# Replacements in a nanobody against a Synechococcus Crp-type HTH protein

The starting design is a 119-residue nanobody modelled against an HTH crp-type domain-containing protein from an unclassified Synechococcus. Its CDR3 lies against a target helix and the C-terminal residues, while CDR1, CDR2 and part of the framework gather around the arginine-rich loop following that helix.

Target: MSIQVIDGFIRLSAHHGDQIPETTLALMSPMEGGGFLHPKTCNLQLEALSETTLTIQYGQELISQQDDFLTEWLMALHVVRHPVKAEERLFNLLKLLVYRLGRRTREGCTLSFLLSHSRLAEIIGTTRSTVSRSMGKLRENGFISIEESKGLLTIKD

Starting binder: EVQLLESGGGLVQPGGSLRLSCAASGRPLSDLFNAWFRQAPGKERELVSEITKRGRTDYADSVKGRFTISRDNSKNTLYLQMNSLKPEDTAVYYCNAFDVYAPIKTSYWGQGTLVTVSS

Predicted complex (target, then binder):
């Protein structure tokens, strides 16, 4: 299976029956995507994070020519979840997002979409309220800036 | 550590062309965010162009269609081709490499190269 985003941003998630919560596996952009093996034990779901145009192709031969993009994301997210402190996990997630999906701007590196605090909490394994406090602390200390009306998050230079 | 050295600036007439180079050492530019900035006298430094790891490019509106950013990974060198130059393009041009994961220093800057567009 191969996914190419032409414009916009997509979240790939998995769910397994009614009892297992939806889990974010990867995020994709025109800069990030490609082929991967569909996991046998779950259903995949795509969510547009912005107005999005994409293509989807099926076939095993698409994967033999490319890195397994899903494996790379899963490994990166595993590393992000390693720290004990939720604030550290959150900042490491934001760094991963801007590194893979962001752009250089005057002030730093900027992500052109915002994830909800509930979504961030799902990804790093904590509560929405903990994410809200940690985001506020990162902003107050000058590590990040957020332009909510424009949907922009910047890790400051 | 990453070290950046710009070259290729100079005096040019309006409508002319210049090619800026930024030679990098220490780390591959392909592992970092790469960009050109410029600073005119009395103004803030502004982003001119950026290139992603996969080679996608973007430009400030004021230079779009006239400037082209590129990267040669085998030479670890970033380029800015500047065509149809205008007096408003007069500035010191800086090469930038940004490491989002660096714990102490997130940006590396060259010393800059002066471009003067004057008749």
């Amino acid at each position: 299976m191969s996914i190419q985003v032409i414009d916009g941003f997509i979240r790939l998630s998995a769910h397994h029956g009614d009892q297992i919560p939806e889990t974010t596996l990867a995020l994709m952009s025109p800069m990030e995507g490609g082929g991967f093996l569909h996991p046998k034990t779950c259903n995949l779901q795509l969510e547009a994070l912005s107005e999005t145009t994409l293509t989807i192709q099926y076939g095993q031969e698409l994967i033999s020519q490319q890195d397994d993009f899903l494996t790379e994301w899963l490994m990166a997210l595993h590393v992000v979840r390693h720290p004990v402190k939720a604030e550290e996990r959150l900042f490491n997630l934001l760094k991963l997002l801007v590194y893979r999906l962001g752009r250089r701007t005057r002030e730093g590196c900027t992500l052109s979409f915002l994830l909800s605090h509930s979504r961030l909490a799902e990804i790093i394994g904590t509560t929405r309220s903990t994410v809200s406090r940690s985001m506020g602390k990162l902003r107050e200390n000058g590590f990040i800036s957020i332009e909510e009306s424009k949907g922009l998050l910047t890790i400051k230079d | 550590e990453v070290q950046l050295l710009e070259s290729g600036g100079g005096l040019v007439q309006p409508g002319g062309s210049l090619r800026l180079s930024c030679a990098a050492s220490g780390r591959p530019l392909s592992d970092l965010f790469n960009a050109w900035f410029r600073q005119a006298p009395g103004k803030e430094r502004e982003l001119v162009s950026e290139i992603t790891k996969r080679g996608r490019t973007d430009y400030a509106d004021s230079v779009k269609g006239r400037f082209t950013i590129s990267r040669d990974n085998s030479k670890n060198t970033l380029y800015l081709q500047m065509n149809s130059l205008k007096p408003e393009d007069t500035a010191v041009y800086y090469c930038n490499a940004f490491d989002v994961y660096a714990p102490i220093k997130t940006s590396y800057w060259g010393q800059g190269t002066l471009v003067t567009v004057s008749s």

Numbering is sequential along each chain, not by an antibody scheme. Binder Val100 and Tyr101 rest on the helix at target Lys95 and Tyr99. In the target loop, Arg103 pairs with binder Glu50 and Asp58, Arg104 hydrogen-bonds to binder Asn96 and Ser107, and Arg106 pairs with binder Glu44.

Structures and outcomes alike come from computational prediction, not from an assay. Each step modifies the incumbent, the best design so far, and is judged against it.

## Step 1: Y101R

The binder carrying Y101R is predicted to fall far short of the incumbent. Tyr101 lies against target Lys95 and Tyr99, whereas the arginine variant cannot be placed reliably. A positive charge beside Lys95 is a plausible cause.

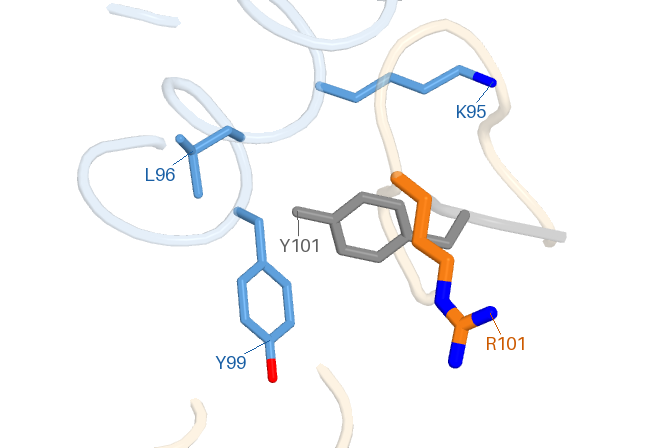
Y101R laid onto the earlier pose, with the old side chain gray, the new one orange, and target Lys95, Leu96 and Tyr99 blue. In every panel, a dashed line is a polar contact in that particular model; a bond that most other predictions lack is treated as absent in the text.

## Step 2: N96V

N96V is predicted to reduce affinity sharply. Valine cannot make the hydrogen bond that this CDR3 asparagine forms with target Arg104. That may explain the loss, though there is no dependable pose to inspect.

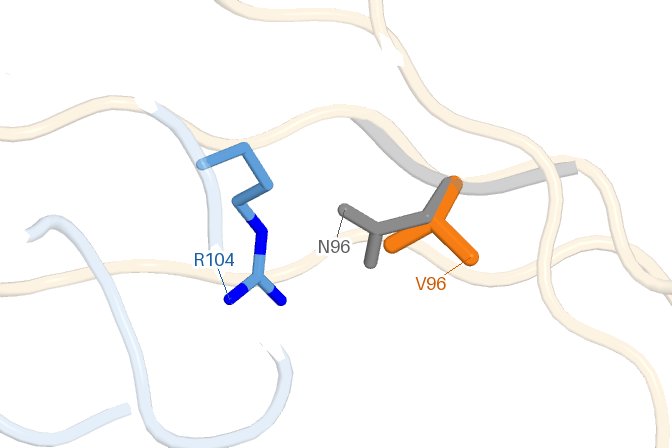
N96V laid onto the earlier pose, beside target Arg104.

## Step 3: Y101L

Given Y101L, the nanobody is predicted to bind better, and this variant becomes the incumbent. Leucine retains the packing against target Lys95 and Tyr99, while binder Phe98 gains target Gly108 and binder Val100 leaves Lys95. A smaller aliphatic side chain may fit this helix surface more comfortably than a ring.

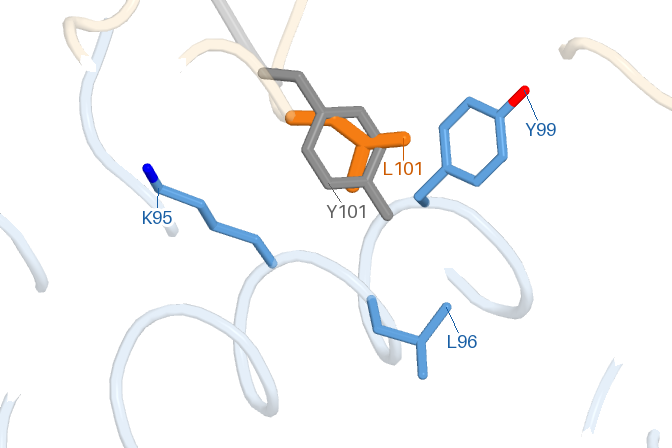
Y101L with target Lys95, Leu96 and Tyr99.

## Step 4: K53W and K105A

The K53W, K105A variant shows improved predicted binding, and both replacements carry forward. In CDR2, Lys53 simply leans on target Tyr99; tryptophan also hydrogen-bonds to its backbone and covers target Arg100, removing a positive charge from a basic neighbourhood. In CDR3, residue 105 only grazes the target's C-terminal end, before and after.

Binder Asp31 also gains a backbone hydrogen bond to Tyr99, and binder Arg54 a salt bridge to target Glu72. The contacts point toward tryptophan, but neither replacement is tested alone.

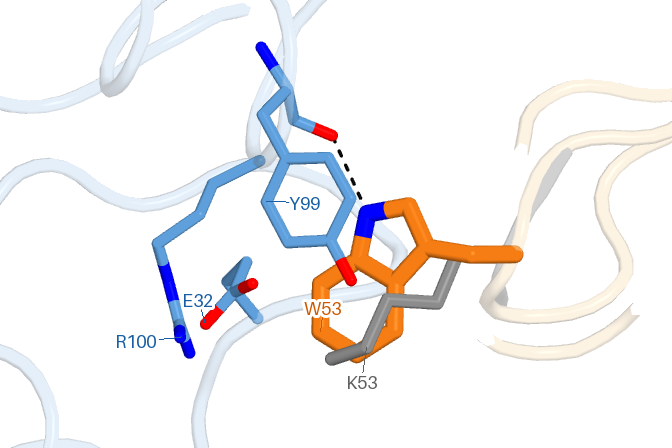
K53W with target Glu32, Tyr99 and Arg100.

## Step 5: L101Y

With L101Y, the binder underperforms the incumbent in modelled binding. Tyrosine keeps leucine's partners and adds target Leu96, but the hydrogen bond from binder Asp31 disappears. Touching more of the helix need not mean fitting it better.

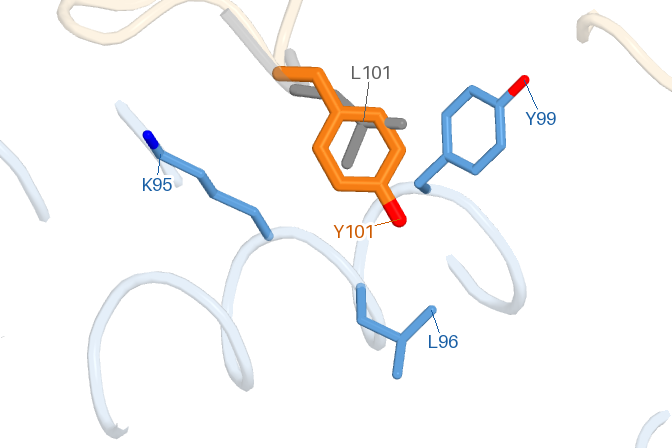
L101Y with target Lys95, Leu96 and Tyr99.

## Step 6: A105Y

A105Y is expected to weaken binding greatly. Where alanine hardly reaches the target, tyrosine meets target Phe91, Phe143, Lys156 and Asp157 and hydrogen-bonds to the Lys156 backbone. However, binder Asp31 loses target Tyr99, and binder Arg56 leaves target Arg103. The bulky ring may be accommodated only by shifting the rest of the interface.

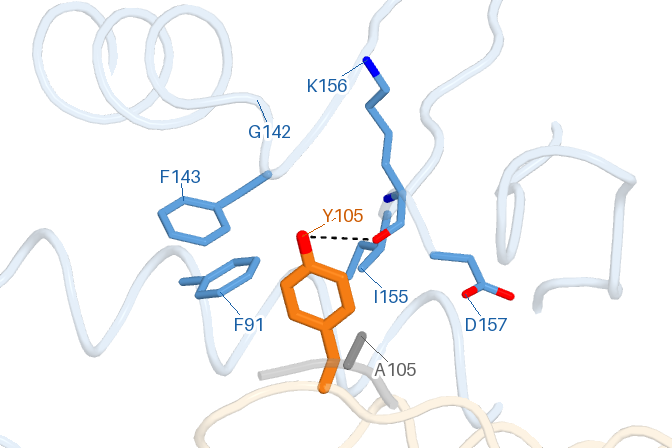
A105Y with target Phe91, Phe143, Ile155, Lys156 and Asp157.

## Step 7: R54K

Given R54K, the nanobody is expected to bind about as well, so the incumbent stays. Arg54 in CDR2 forms salt bridges with target Glu32 and Glu72, while lysine finds no lasting partner. Perhaps the arginine's proximity to target Arg100 offsets those attractions.

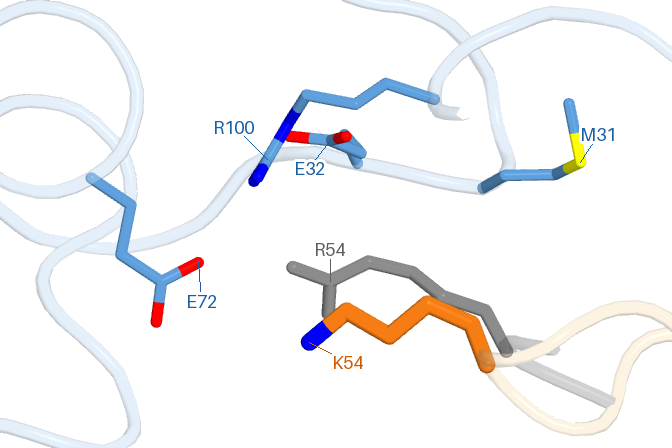
R54K with target Met31, Glu32, Glu72 and Arg100.

## Step 8: R56W and A105P

The R56W, A105P variant shows stronger computed binding and becomes the incumbent. Arg56 in CDR2 touches target Met31 but sits against the like-charged Arg103; tryptophan instead covers nonpolar target Pro30 and Met31. Proline turns alanine's glancing contact into packing against target Phe91, Lys95 and Ile155, and may stiffen CDR3. Either replacement, or both, could be responsible.

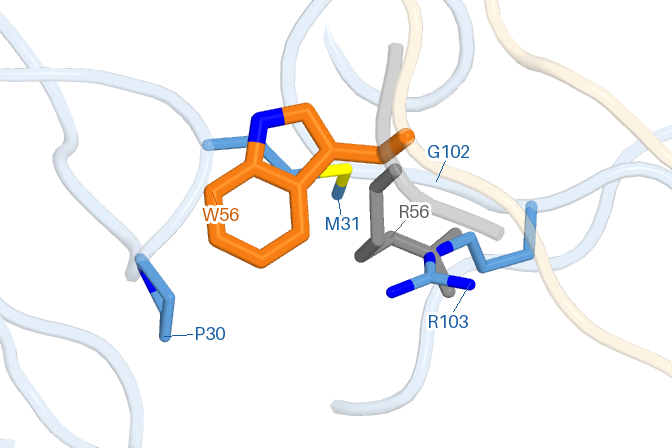
R56W with target Pro30, Met31, Gly102 and Arg103.

## Step 9: R54W and L101F

The binder carrying R54W and L101F is predicted to underperform the incumbent. Trp54 trades the salt bridges for packing against target Met31 and Arg100, and Phe101 extends to target Leu96. Binder Trp53 and Trp56 lose target Arg100 and Pro30, respectively. This step cannot divide the cost between the replacements.

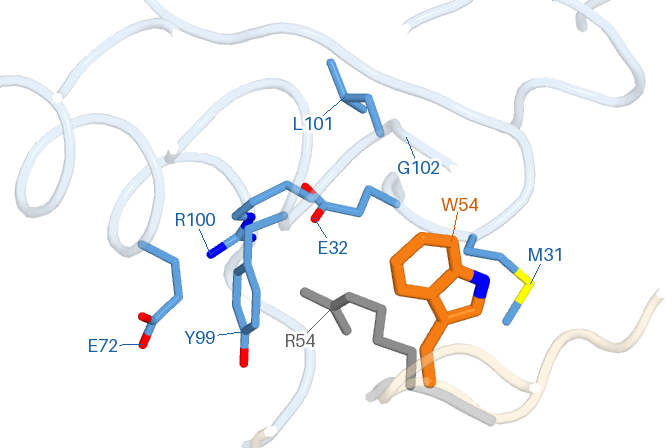
R54W with target Met31, Glu32, Glu72 and Arg100.

## Step 10: W53P

W53P is predicted to preserve affinity, leaving the incumbent in place. Proline still touches target Tyr99 but gives up the backbone hydrogen bond and the contact with target Arg100. Those interactions therefore look dispensable in this background.

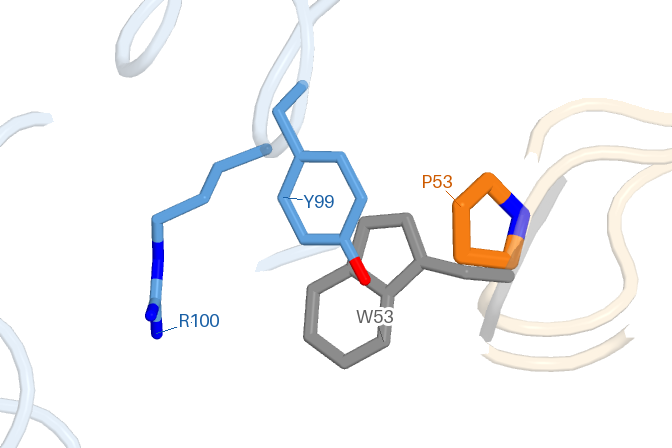
W53P with target Tyr99 and Arg100.

## Step 11: P103S

With P103S, the nanobody is expected to bind much as before, and Pro103 stays. This CDR3 position hydrogen-bonds to target Lys95 through its backbone, which serine does as well.

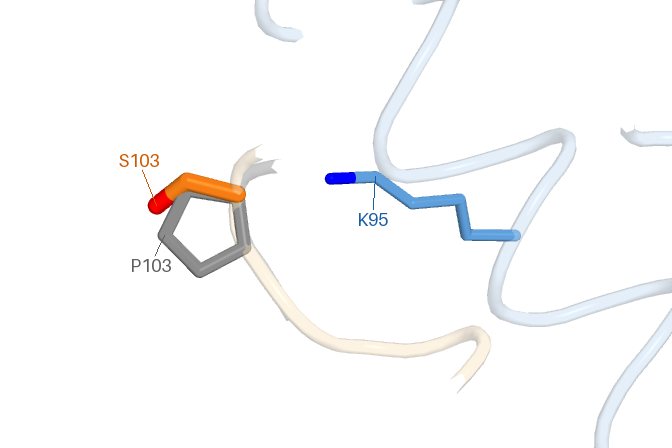
P103S beside target Lys95.

## Step 12: N96R and V100T

The N96R, V100T variant shows greatly reduced predicted binding, with no trustworthy pose. Arginine replaces a hydrogen-bond partner of target Arg104 with a like charge. Threonine brings a hydroxyl to where valine nestles among target Val98, Tyr99, Cys109 and Ile155. Both could hurt, and their effects are not separated.

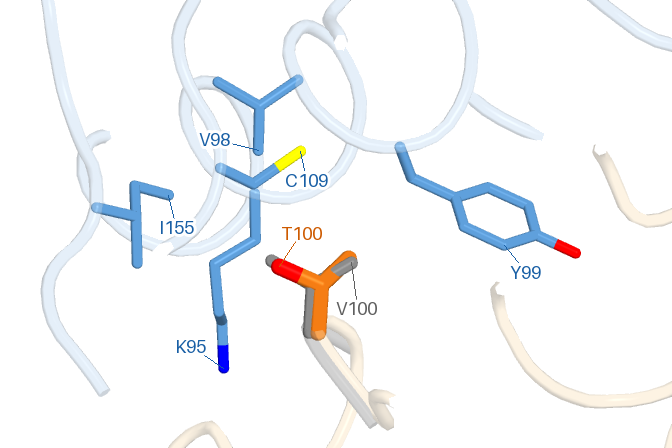
V100T with target Lys95, Val98, Tyr99, Cys109 and Ile155.

## Step 13: F33P

The binder carrying F33P roughly matches the incumbent in modelled binding and is not adopted. Phe33 in CDR1 spans target Tyr99, Gly102, Arg103, Arg104 and Cys109, while proline retains only Tyr99 and Cys109. Binder Leu47 picks up Arg104, but binder Val100 loses some packing, so the contacts do not readily explain the tolerance.

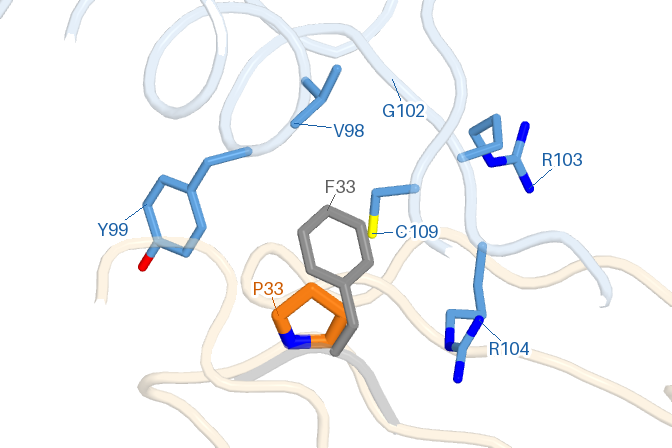
F33P with target Tyr99, Gly102, Arg103, Arg104 and Cys109.

## Step 14: W53P and A102S

Together, W53P and A102S are expected to leave affinity about level, and neither is kept. Pro53 again holds only target Tyr99. In CDR3, serine preserves alanine's backbone hydrogen bond to target Lys95, which needs no particular side chain.

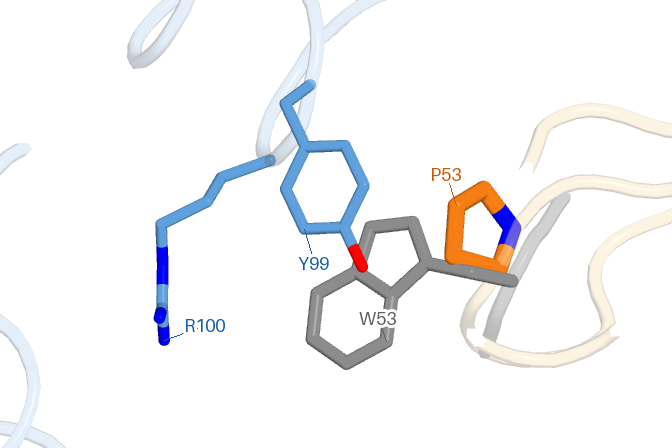
W53P, from the paired replacement, with target Tyr99 and Arg100.

## Step 15: E50D

Given E50D, the nanobody is predicted to bind about the same, and Glu50 remains in CDR2. The shorter acid still pairs with target Arg103 and touches Arg104, suggesting some latitude in reach.

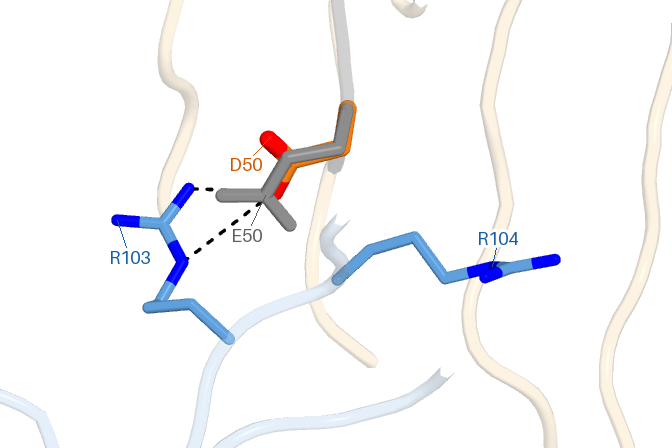
E50D with target Arg103 and Arg104.

## Step 16: L101F

The L101F variant shows reduced computed binding. The ring adds target Leu96 to leucine's contacts, and neighbouring packing rearranges: binder Phe33 trades target Gly102 for Val98, and binder Val100 trades target Cys109 for Lys95. Since phenylalanine lacks tyrosine's hydroxyl, the ring itself seems to be the difficulty.

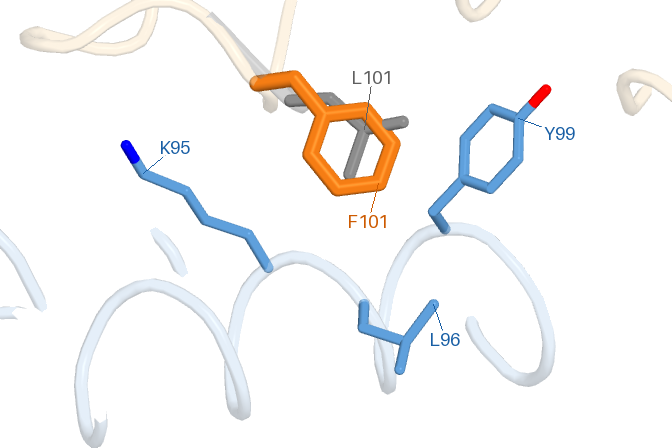
L101F with target Lys95, Leu96 and Tyr99.

## Step 17: E50D and L101Y

Carrying E50D and L101Y, the binder is predicted to underperform the incumbent. Asp50 keeps the salt bridge to target Arg103. Tyr101 again reaches target Leu96, while binder Arg54 loses target Glu72 and binder Val100 loses target Cys109. Because E50D alone is predicted to be neutral, tyrosine is the likelier cause.

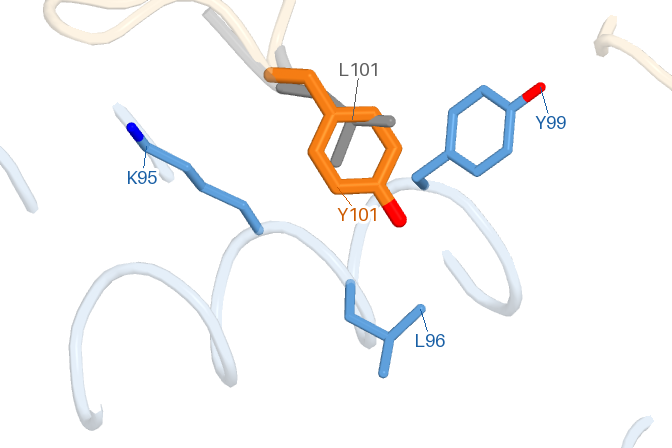
L101Y, from the paired replacement, with target Lys95, Leu96 and Tyr99.

## The final design: K53W, R56W, Y101L and K105P

The best design overall comes from step 8. It ranks far above the start, and its interface is predicted with confidence.

Final binder: EVQLLESGGGLVQPGGSLRLSCAASGRPLSDLFNAWFRQAPGKERELVSEITWRGWTDYADSVKGRFTISRDNSKNTLYLQMNSLKPEDTAVYYCNAFDVLAPIPTSYWGQGTLVTVSS

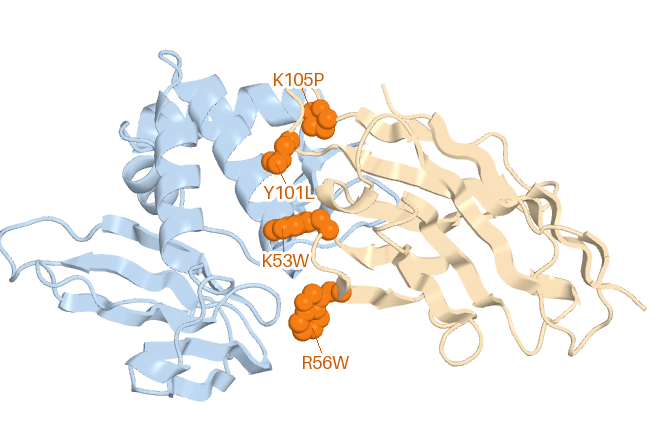
The final complex, with the target pale blue, the binder pale orange, and side chains that differ from the start as orange spheres.

## What this target wants

Along the target helix and nearby Ile155, the predictions favor compact nonpolar side chains in CDR3: Val100, Leu101 and Pro105. Leucine has the firmest support, since the evidence for the others comes from paired replacements. Binder positions 102 and 103 hold target Lys95 through their backbones and tolerate serine.

Around the target's basic loop, the favored design offers Asn96 and Ser107 to Arg104, either acid at position 50 to Arg103, and Glu44 to Arg106, although Ser107 and Glu44 are never varied. Binder Trp56 supplies a nonpolar face to target Pro30 and Met31. Binder positions 33 and 53 accept proline while still touching target Tyr99, and position 54 accepts lysine.

The predictions argue against an aromatic ring or arginine at binder position 101, tyrosine at 105, and giving up Asn96. Here, a side chain that fits without disturbing its neighbours appears to be worth more than one that simply touches more of the target.